# Reading a minibinder interface on a HicB-like antitoxin

The starting design is a 71-residue minibinder with four helices, lying against the strands and loops of a HicB-like antitoxin domain-containing protein. Every structure here is a computer model, and every verdict on binding is calculated rather than measured.

Target sequence: MSDVTYYVALPFLTDEDGSPVAGAAEECQTAAAALRRAEVMSHGAGHTGAVAFSRSGDPMTGEFGDAKLLRSFGNVPKDLGTL

Starting design: SERERRIRAFRAQFLAMDILGSRKMRLKALRSFLSEGDARLMLRFFEEARRLGKSDDRVAEEFYRAWARRR

Computed backbone of the complex, before any changes:
């Protein structure tokens, strides 16, 4: 049994008050893929930014560590969870 | 397959919701791309998974089954 690592790209858009709100997350197969996808997302229609992050944990117990930021692109909230 | 693709998309969303910090932020994010009903259902699955210690793999599959039944 060993930890698994998931790589995620998460876009951000702007709500009607001008505040950032996250959009639909996408899983990627590698850190490099998540970085590329987040960069593309940050330029997408309606998006103002994106982040790429990873999480590692034990799928048998469901215990996963905190998200590790790989990189942010564009405008993202500075106070995302425990990033 | 499409089932696997959707389960991976849902898993990615469950993984992301921890970084959003609050219930309000999580629901707002889900509503940006889901119907109100689906958004609330997914949030309920997230909150239950964290309360019960379910893995993101397991909750994504369970949500997929619940979501598919409503289609």
């Amino acid at each position: 049994m060993s930890d698994v690592t998931y790589y995620v790209a998460l876009p951000f858009l702007t709500d009607e008050d001008g505040s950032p709100v996250a959009g639909a997350a996408e899983e990627c197969q590698t850190a490099a893929a998540a970085l590329r996808r987040a960069e593309v997302m940050s330029h997408g229609a309606g998006h103002t930014g994106a982040v790429a992050f990873s999480r590692s944990g034990d799928p048998m117990t469901g215990e996963f560590g905190d998200a590790k930021l790989l990189r942010s692109f564009g405008n993202v909230p500075k106070d995302l969870g425990t990033l | 397959s499409e089932r696997e693709r959707r389960i991976r998309a849902f898993r990615a969303q469950f993984l992301a919701m921890d970084i959003l910090g609050s219930r309000k932020m999580r629901l707002k994010a889900l509503r940006s791309f889901l119907s109100e009903g689906d958004a609330r259902l997914m949030l309920r699955f997230f909150e239950e998974a964290r309360r019960l210690g379910k893995s993101d793999d397991r909750v994504a599959e369970e949500f997929y089954r619940a979501w598919a039944r409503r289609r």

Helix 1 supplies most of the interface. Its Ala12, Leu15, Ala16 and Ile19 cover a target surface that includes Tyr6, Val8, Leu10, Ala25 and Phe53, while its Arg11 and Asp18 form salt bridges with target Glu27 and Arg55. Helix 2 follows the target from Val21 to Ala24, and Asp57 on helix 4 hydrogen-bonds to target Tyr6.

Each trial is compared with the parent sequence, meaning the best design so far, and its mutations are kept only if the variant ranks better. Mutations always refer to the binder.

## 1. F33I

Phe33, on helix 2, rests against Gly23 and Ala24 in a target loop. With isoleucine in its place, the design ranks about the same, so the parent sequence stays. Ile33 covers the same residues, which suggests that this patch does not need an aromatic ring. Elsewhere, binder Gln13 gains a hydrogen bond to the backbone of target Gly23, and binder Ala16 loses contact with target Phe53.

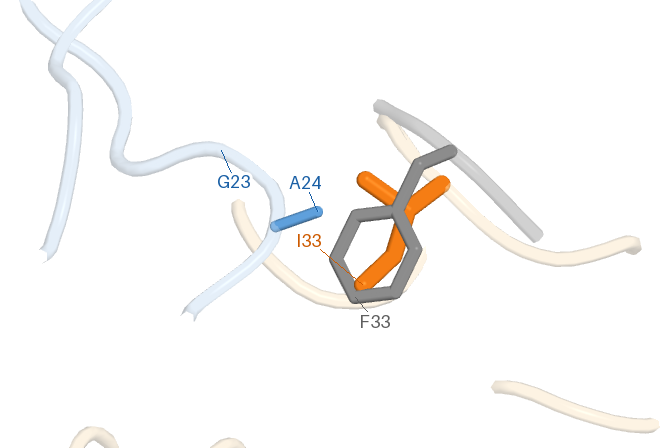
F33I beside target Gly23 and Ala24, with the old side chain in gray, the new one in orange and target residues in blue. Each close-up shows one of several predicted models, with close polar atoms joined by dashes; the description keeps to bonds found in a majority of the models.

## 2. F33S

The same phenylalanine over target Gly23 and Ala24 now becomes serine. This variant is a poorer predicted binder. Ser33 only grazes Ala24, neighbouring Ser32 loses its hydrogen bond to the backbone of target Ala22, and binder Ala16 again leaves target Phe53. Glycine and alanine offer a shallow surface, and serine is probably too short to cover it.

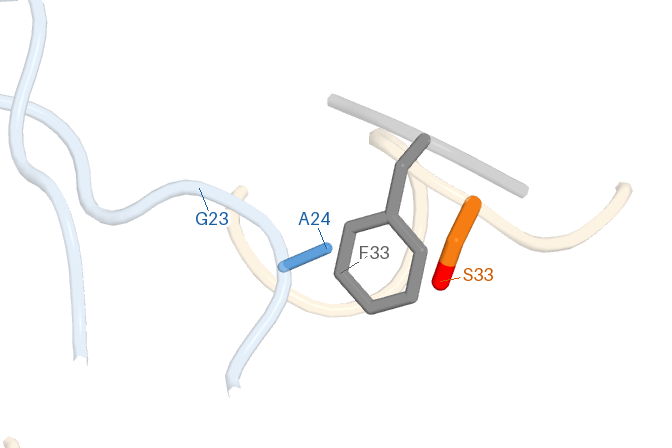
F33S with target Gly23 and Ala24.

## 3. L15E, A16I and I19K

These mutations all fall on helix 1. Leu15 lies against target Tyr6, Val8 and Arg55, while Ala16 and Ile19 share target Leu10 and Phe53. The variant ranks far worse, and the model cannot place it reliably on the target. Putting charges on a largely hydrophobic face is a plausible cause, although crowding by Ile16 could contribute too.

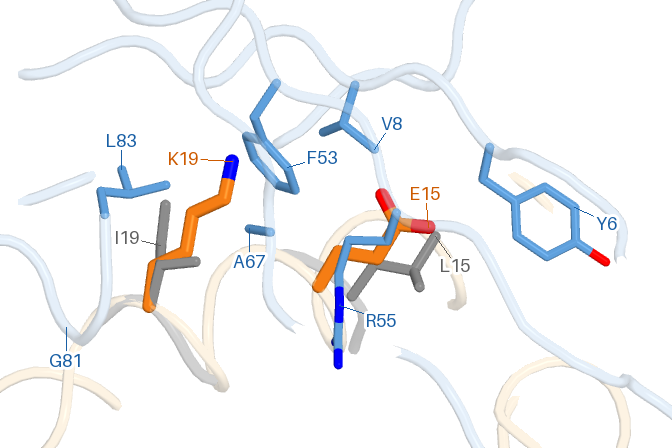
I19K and L15E laid onto the parent's pose, with target Tyr6, Val8, Phe53 and Arg55.

## 4. D56P

Asp56 sits at the beginning of helix 4, just within reach of target Arg55. Proline here ranks better, and D56P enters the parent sequence. Its ring settles against target Phe64, binder Asp57 now leans on target Tyr6, and binder Arg50 is no longer close to the like charge of target Arg55. Proline is well suited to the first turn of a helix, so it may steady the backbone as well as supply a nonpolar contact.

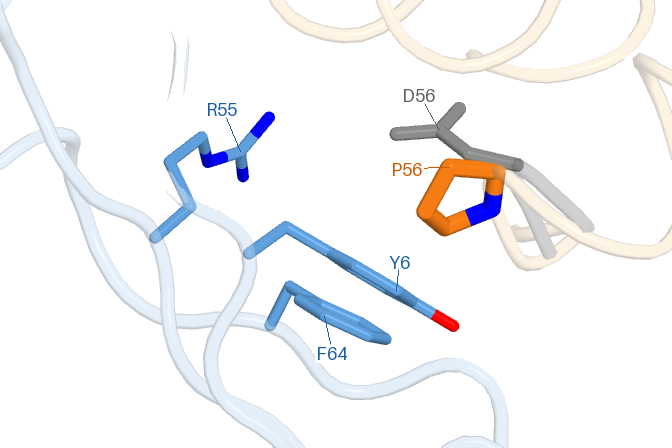
D56P with target Tyr6, Arg55 and Phe64.

## 5. P56I

Isoleucine replaces the new Pro56, which contacts target Phe64. The result is a far poorer predicted binder. Ile56 still reaches Phe64, but binder Asp57 stops leaning on target Tyr6. Hydrophobic contact alone therefore seems insufficient, and proline's compact shape or restricted backbone probably matters.

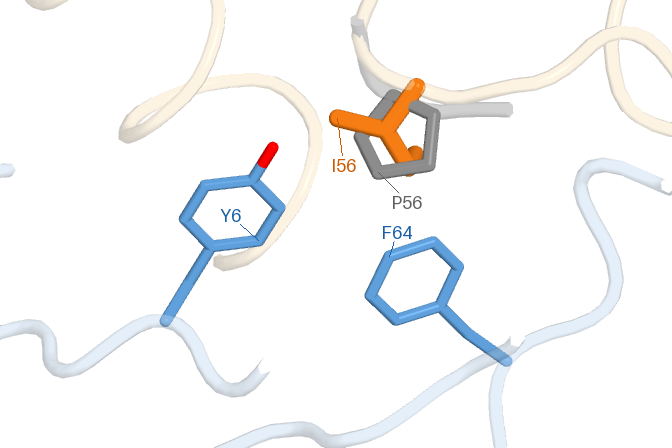
P56I with target Tyr6 and Phe64.

## 6. F33I, E61R and R71Q

Phe33 covers target Gly23 and Ala24, whereas Glu61 on helix 4 and Arg71 at the C-terminus make no lasting contact with the target. Together the mutations give a better predicted binder, and all three are carried forward.

Ile33 keeps the loop contact, and Arg61 and Gln71 stay off the interface. Binder Gln13 gains a hydrogen bond to the backbone of target Gly23, while binder Arg11 and Asp57 lose hydrogen bonds to target Tyr6 and binder Ala16 leaves target Phe53. These shifts do not readily explain the gain. F33I alone was neutral on the starting design, and no single mutation can be credited.

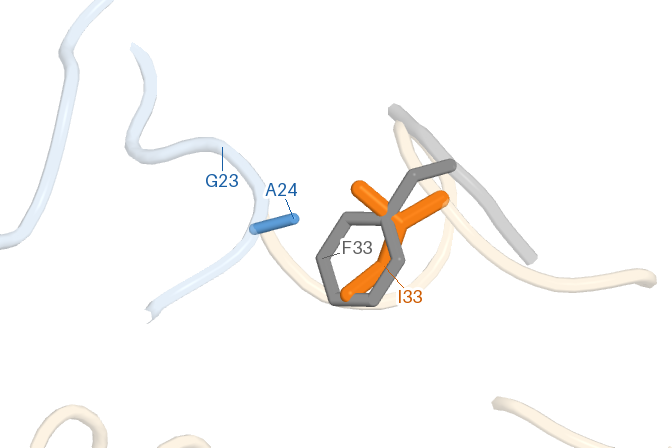
F33I with target Gly23 and Ala24.

## 7. I19F

At the end of helix 1, Ile19 fits against target Leu10, Phe53 and Leu80. Enlarging it to phenylalanine makes the design rank worse. The ring keeps Phe53 and Leu80 and reaches target Val51 and Ala67, but gives up Leu10. The site seems to prefer the fit of a branched aliphatic side chain to the longer reach of a flat ring.

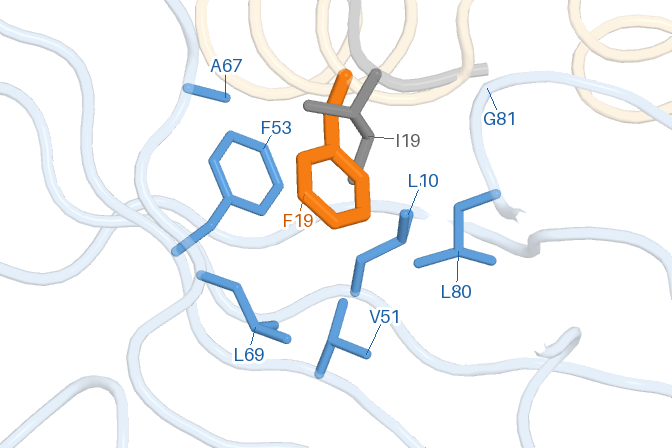
I19F among target Leu10, Val51, Phe53, Ala67 and Leu80.

## 8. R8Q, L15K and S55Q

On helix 1, Arg8 lies along target Glu27, and Leu15 contacts target Tyr6, Val8, Phe53 and Arg55. Ser55, in the loop before helix 4, skims target Pro59, Gly62 and Phe64. This combination ranks far worse.

Gln8 has no lasting contact, and Gln55 hydrogen-bonds to the backbone of target Pro59. Lys15 forms a salt bridge with target Glu27, keeping only Tyr6 of its old partners, and binder Pro56 comes away from target Phe64. The new polar contacts may not repay the lost packing, though this trial cannot apportion the blame.

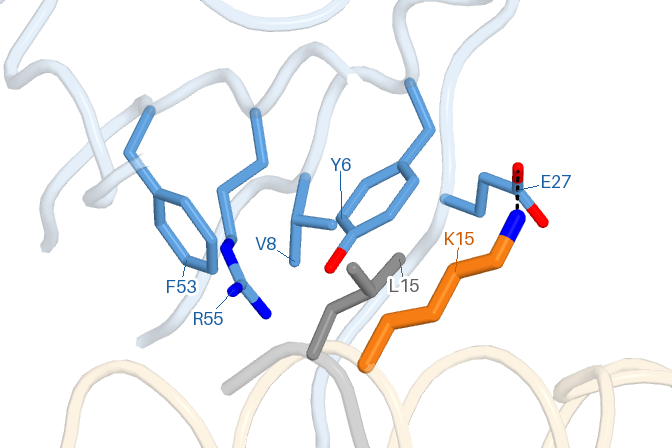
L15K with target Tyr6, Val8, Glu27, Phe53 and Arg55.

## 9. L15Q

Here Leu15 alone changes, placing glutamine among target Tyr6, Val8, Phe53 and Arg55. The ranking is essentially unchanged, and the parent sequence keeps leucine. Gln15 loses Val8 but stays against the others and hydrogen-bonds to Arg55. A neutral polar side chain of similar size is apparently acceptable, perhaps because the hydrogen bond offsets the reduced nonpolar contact.

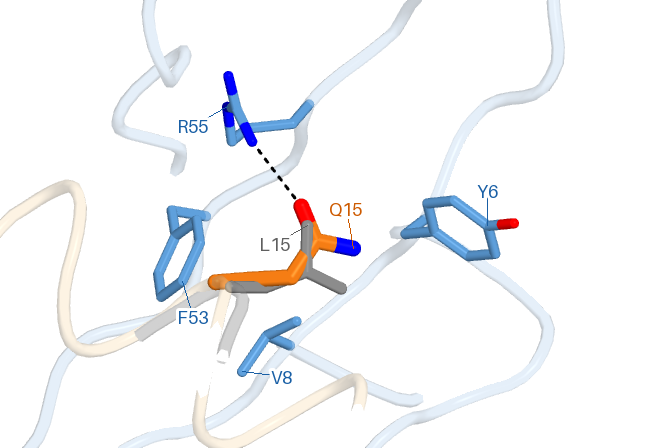
L15Q with target Tyr6, Val8, Phe53 and Arg55.

## 10. I33H

Histidine replaces Ile33 over target Gly23 and Ala24. This variant ranks about level with the parent sequence and is not kept. His33 touches only Ala24, and binder Gln13 loses its hydrogen bond to target Gly23. Since phenylalanine, isoleucine and histidine all serve where serine falls short, bulk probably matters more here than exact chemistry.

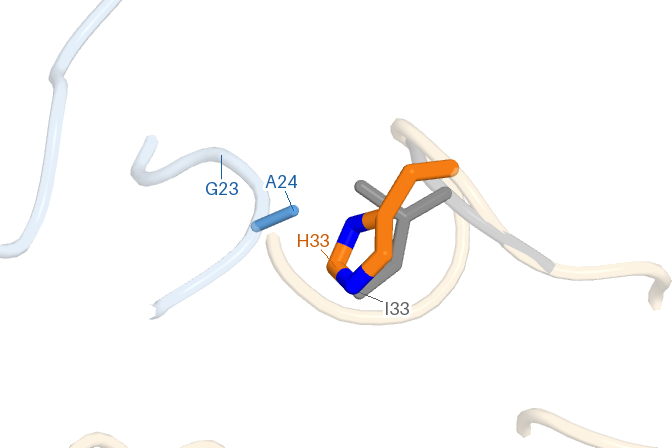
I33H with target Gly23 and Ala24.

## 11. A12F, L15Y and S32V

Binder Ala12 sits close against target Ala25, Glu26 and Glu27, and Leu15 occupies the patch around target Val8. On helix 2, Ser32 hydrogen-bonds to the backbone of target Ala22. Mutating all three yields a far poorer predicted binder, with no dependable pose to inspect. The aromatic rings may hold helix 1 off the surface, and valine lacks serine's hydroxyl, but these effects cannot be separated.

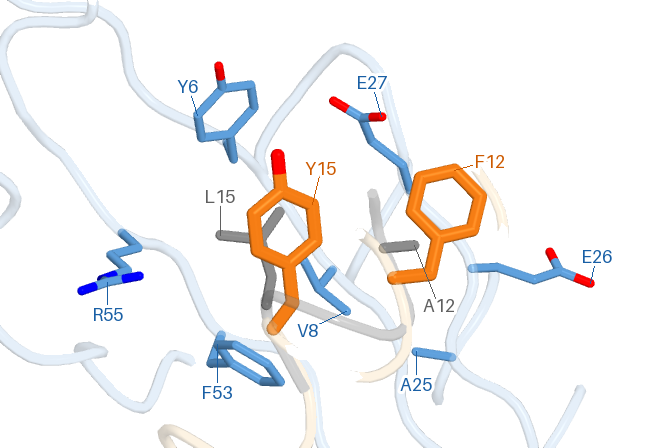
L15Y and A12F with target Tyr6, Val8, Ala25, Glu26, Glu27, Phe53 and Arg55.

## 12. P56L

Pro56, next to target Phe64, becomes leucine. The design ranks worse. Leu56 touches both Phe64 and Tyr6 on the target, while binder Met25 loses a contact with target Pro77. As with isoleucine, a larger hydrophobic residue reaches the site without matching proline, which again points to the geometry at the start of helix 4.

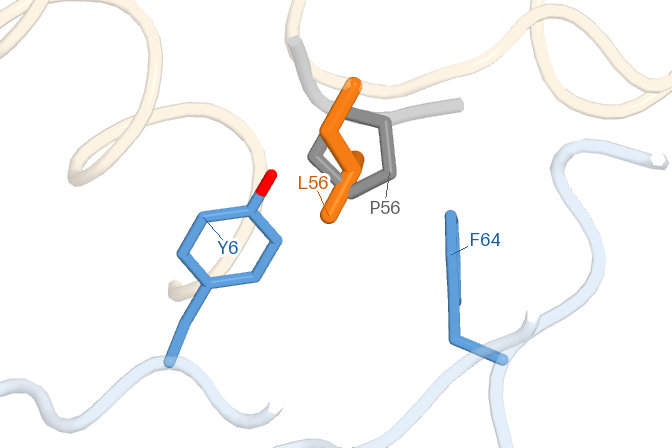
P56L with target Tyr6 and Phe64.

## 13. K54R

Lys54, in the loop before helix 4, only brushes target Gly62. Swapping it for arginine makes no appreciable difference to the ranking, so lysine stays. Arg54 has the same glancing contact, and a swap that preserves charge at the rim probably changes little for the target.

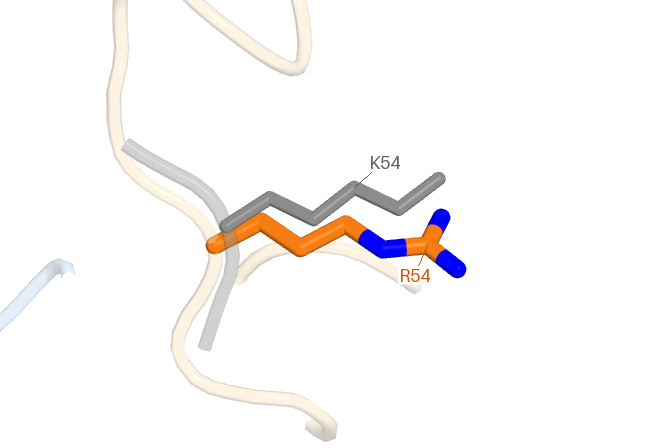
K54R, with no target residue near enough to draw.

## 14. L30A

Leu30 belongs to helix 2 and has no persistent contact with the target. Trimming it to alanine gives a better predicted binder, and L30A joins the parent sequence.

Ala30 is also off the interface. Nearby, binder Ser32 gains contact with target Gly23, while binder Met25 and Ala29 lose theirs with target Pro77 and Ala22, respectively. Helix 2 may be settling a little differently, but the contacts give no clear explanation.

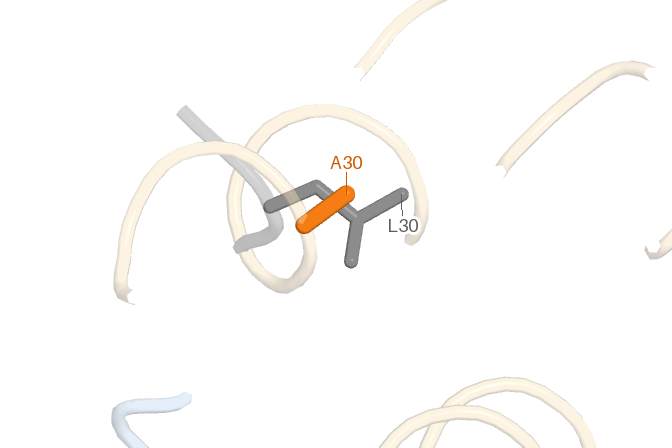
L30A, with no target residue close enough to show.

## 15. Q13F, L15Y and I19H

Binder Gln13 hydrogen-bonds to the backbone of target Gly23 and Ala25. Leu15 and Ile19 cover the target's strands around Val8, Leu10 and Phe53, and Ile19 also makes a backbone hydrogen bond with target Gly81. With rings at all three positions, the variant ranks far worse and has no well-defined placement. Lost hydrogen bonds and crowding along helix 1 are both reasonable suspects.

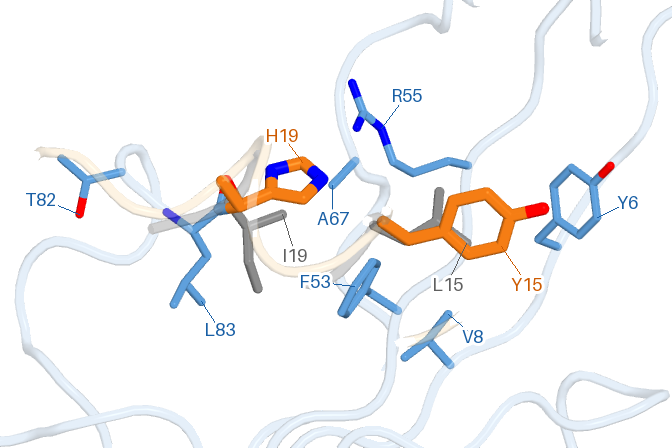
I19H and L15Y with target Tyr6, Val8, Phe53, Arg55 and nearby residues.

## 16. L15K

Lysine now replaces Leu15 with no accompanying mutation, at the site formed by target Tyr6, Val8, Phe53 and Arg55. It ranks worse. Lys15 keeps Tyr6 and Val8 but leaves Phe53 and Arg55 for a salt bridge with target Glu27. Binder Arg11 also comes off target Tyr6, and binder Pro56 off target Tyr6 and Phe64.

Glutamine was tolerated, so polarity alone is unlikely to be the problem. More probably, the positive charge is pushed from Arg55 and drawn toward Glu27, disturbing the surrounding packing.

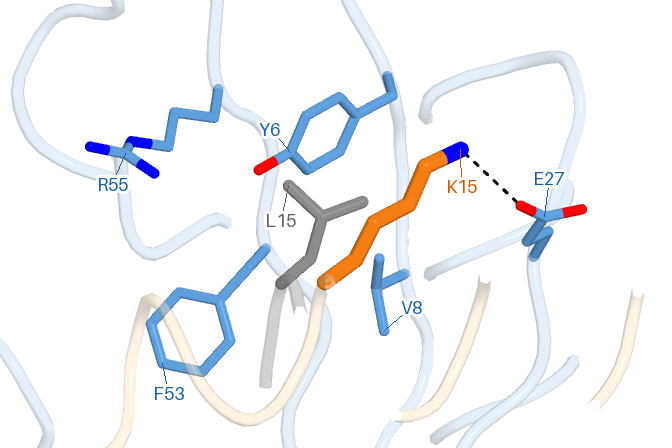
L15K among target Tyr6, Val8, Glu27, Phe53 and Arg55.

## 17. Q13L, A16M and K28H

On helix 1, Gln13 bonds to the target backbone at Gly23 and Ala25, and Ala16 touches target Leu10. On helix 2, Lys28 pairs with target Asp15 and lies along target Val21. The variant is a far poorer predicted binder.

Leu13 makes no stable contact, while Met16 spreads over target Leu10, Ala25 and Phe53. His28 keeps Val21 and hydrogen-bonds to the backbone of target Ala22, which binder Ser32 releases, and binder Lys24 takes over the salt bridge to Asp15. Losing the hydrogen bonds from Gln13 and Ser32 may outweigh these additions, although none of the mutations is tested alone.

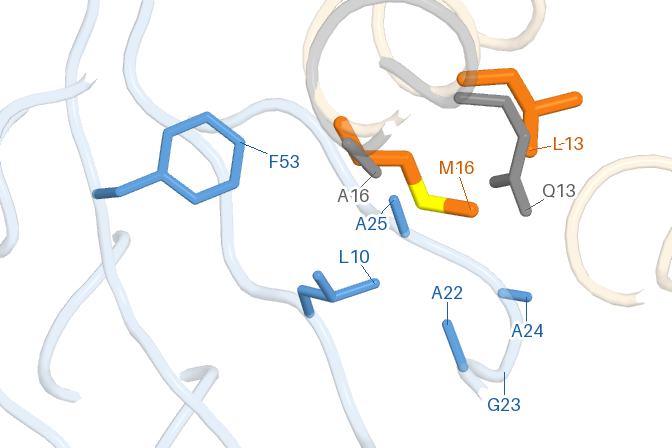
A16M and Q13L with target Leu10, Ala22 through Ala25, and Phe53.

## 18. L15P, I19E and I33Y

Leu15 and Ile19 together cover target Tyr6, Val8, Leu10, Phe53 and Arg55, and Ile33 rests on target Ala24. This set ranks far worse than the parent sequence.

Pro15 and Glu19 retain only Phe53, while Tyr33 covers target Gly23 and Ala24. Binder Gly21 gains backbone hydrogen bonds with target Leu80 and Leu83, but binder Gln13 and Ser32 lose their bonds to target Gly23 and Ala22. Proline inside a helix tends to distort it, and glutamate is a poor match for a nonpolar patch, so both may contribute.

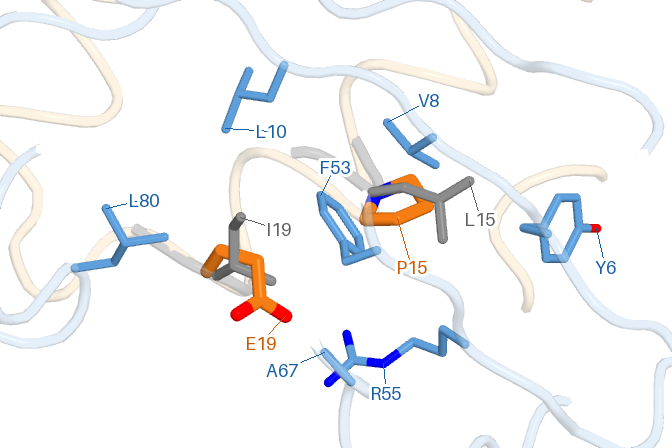
I19E and L15P with target Tyr6, Val8, Leu10, Phe53 and Arg55.

## 19. L20A

Leu20, in the loop after helix 1, nestles against target Phe12 and Ala22. Shortening it to alanine produces a poorer predicted binder. Ala20 reaches neither residue and makes only faint contact with target Gly81. Leucine's length seems necessary to fill this hydrophobic edge of the site.

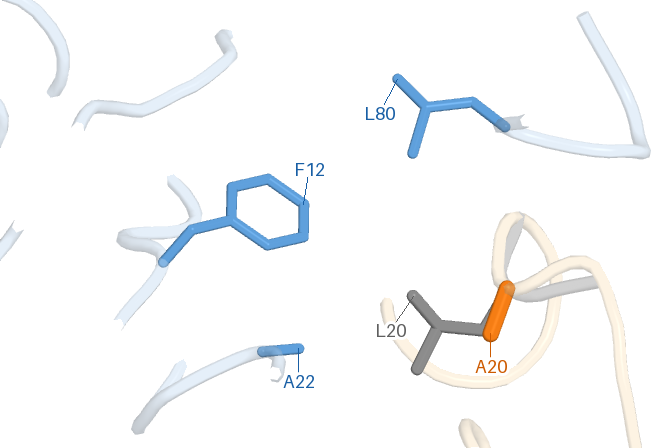
L20A with target Phe12, Ala22 and Leu80.

## The final design and what the predictions favor

The best design overall is the variant from trial 14, carrying L30A, F33I, D56P, E61R and R71Q. It ranks far better than the starting design, and its interface is predicted with confidence.

Final sequence: SERERRIRAFRAQFLAMDILGSRKMRLKAARSILSEGDARLMLRFFEEARRLGKSPDRVAREFYRAWARRQ

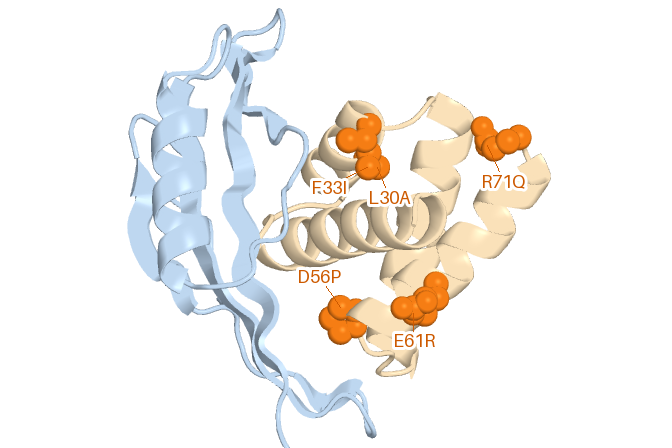
The final complex, with the target in pale blue, the binder in pale orange and side chains that differ from the start as orange spheres.

The predictions favor a helix with closely fitted side chains on the target's strands. Binder position 15 suits leucine, or neutral glutamine, beside target Tyr6, Phe53 and Arg55. Position 19 prefers isoleucine to phenylalanine at target Leu10 and Phe53, and position 20 prefers leucine to alanine at target Phe12. The best design keeps alanine at 12 and 16, though larger residues there were tried only in combinations.

Around that core, the favored models use binder Gln13 and Ser32 to hydrogen-bond to the target backbone between Ala22 and Ala25. They also pair binder Arg11, Asp18 and Lys28 with target Glu27, Arg55 and Asp15, although no trial isolates these polar contacts. Position 33 calls for enough bulk to cover target Ala24, and position 56 favors proline against target Tyr6 and Phe64. Positions off the interface, such as 30, can also improve the ranking.

The predictions argue against lysine at 15, serine at 33, isoleucine or leucine at 56, and several bulky, charged or helix-breaking mutations together on the contact face of helix 1. An added salt bridge or a longer hydrophobic side chain tends not to help predicted binding when it costs the existing fit.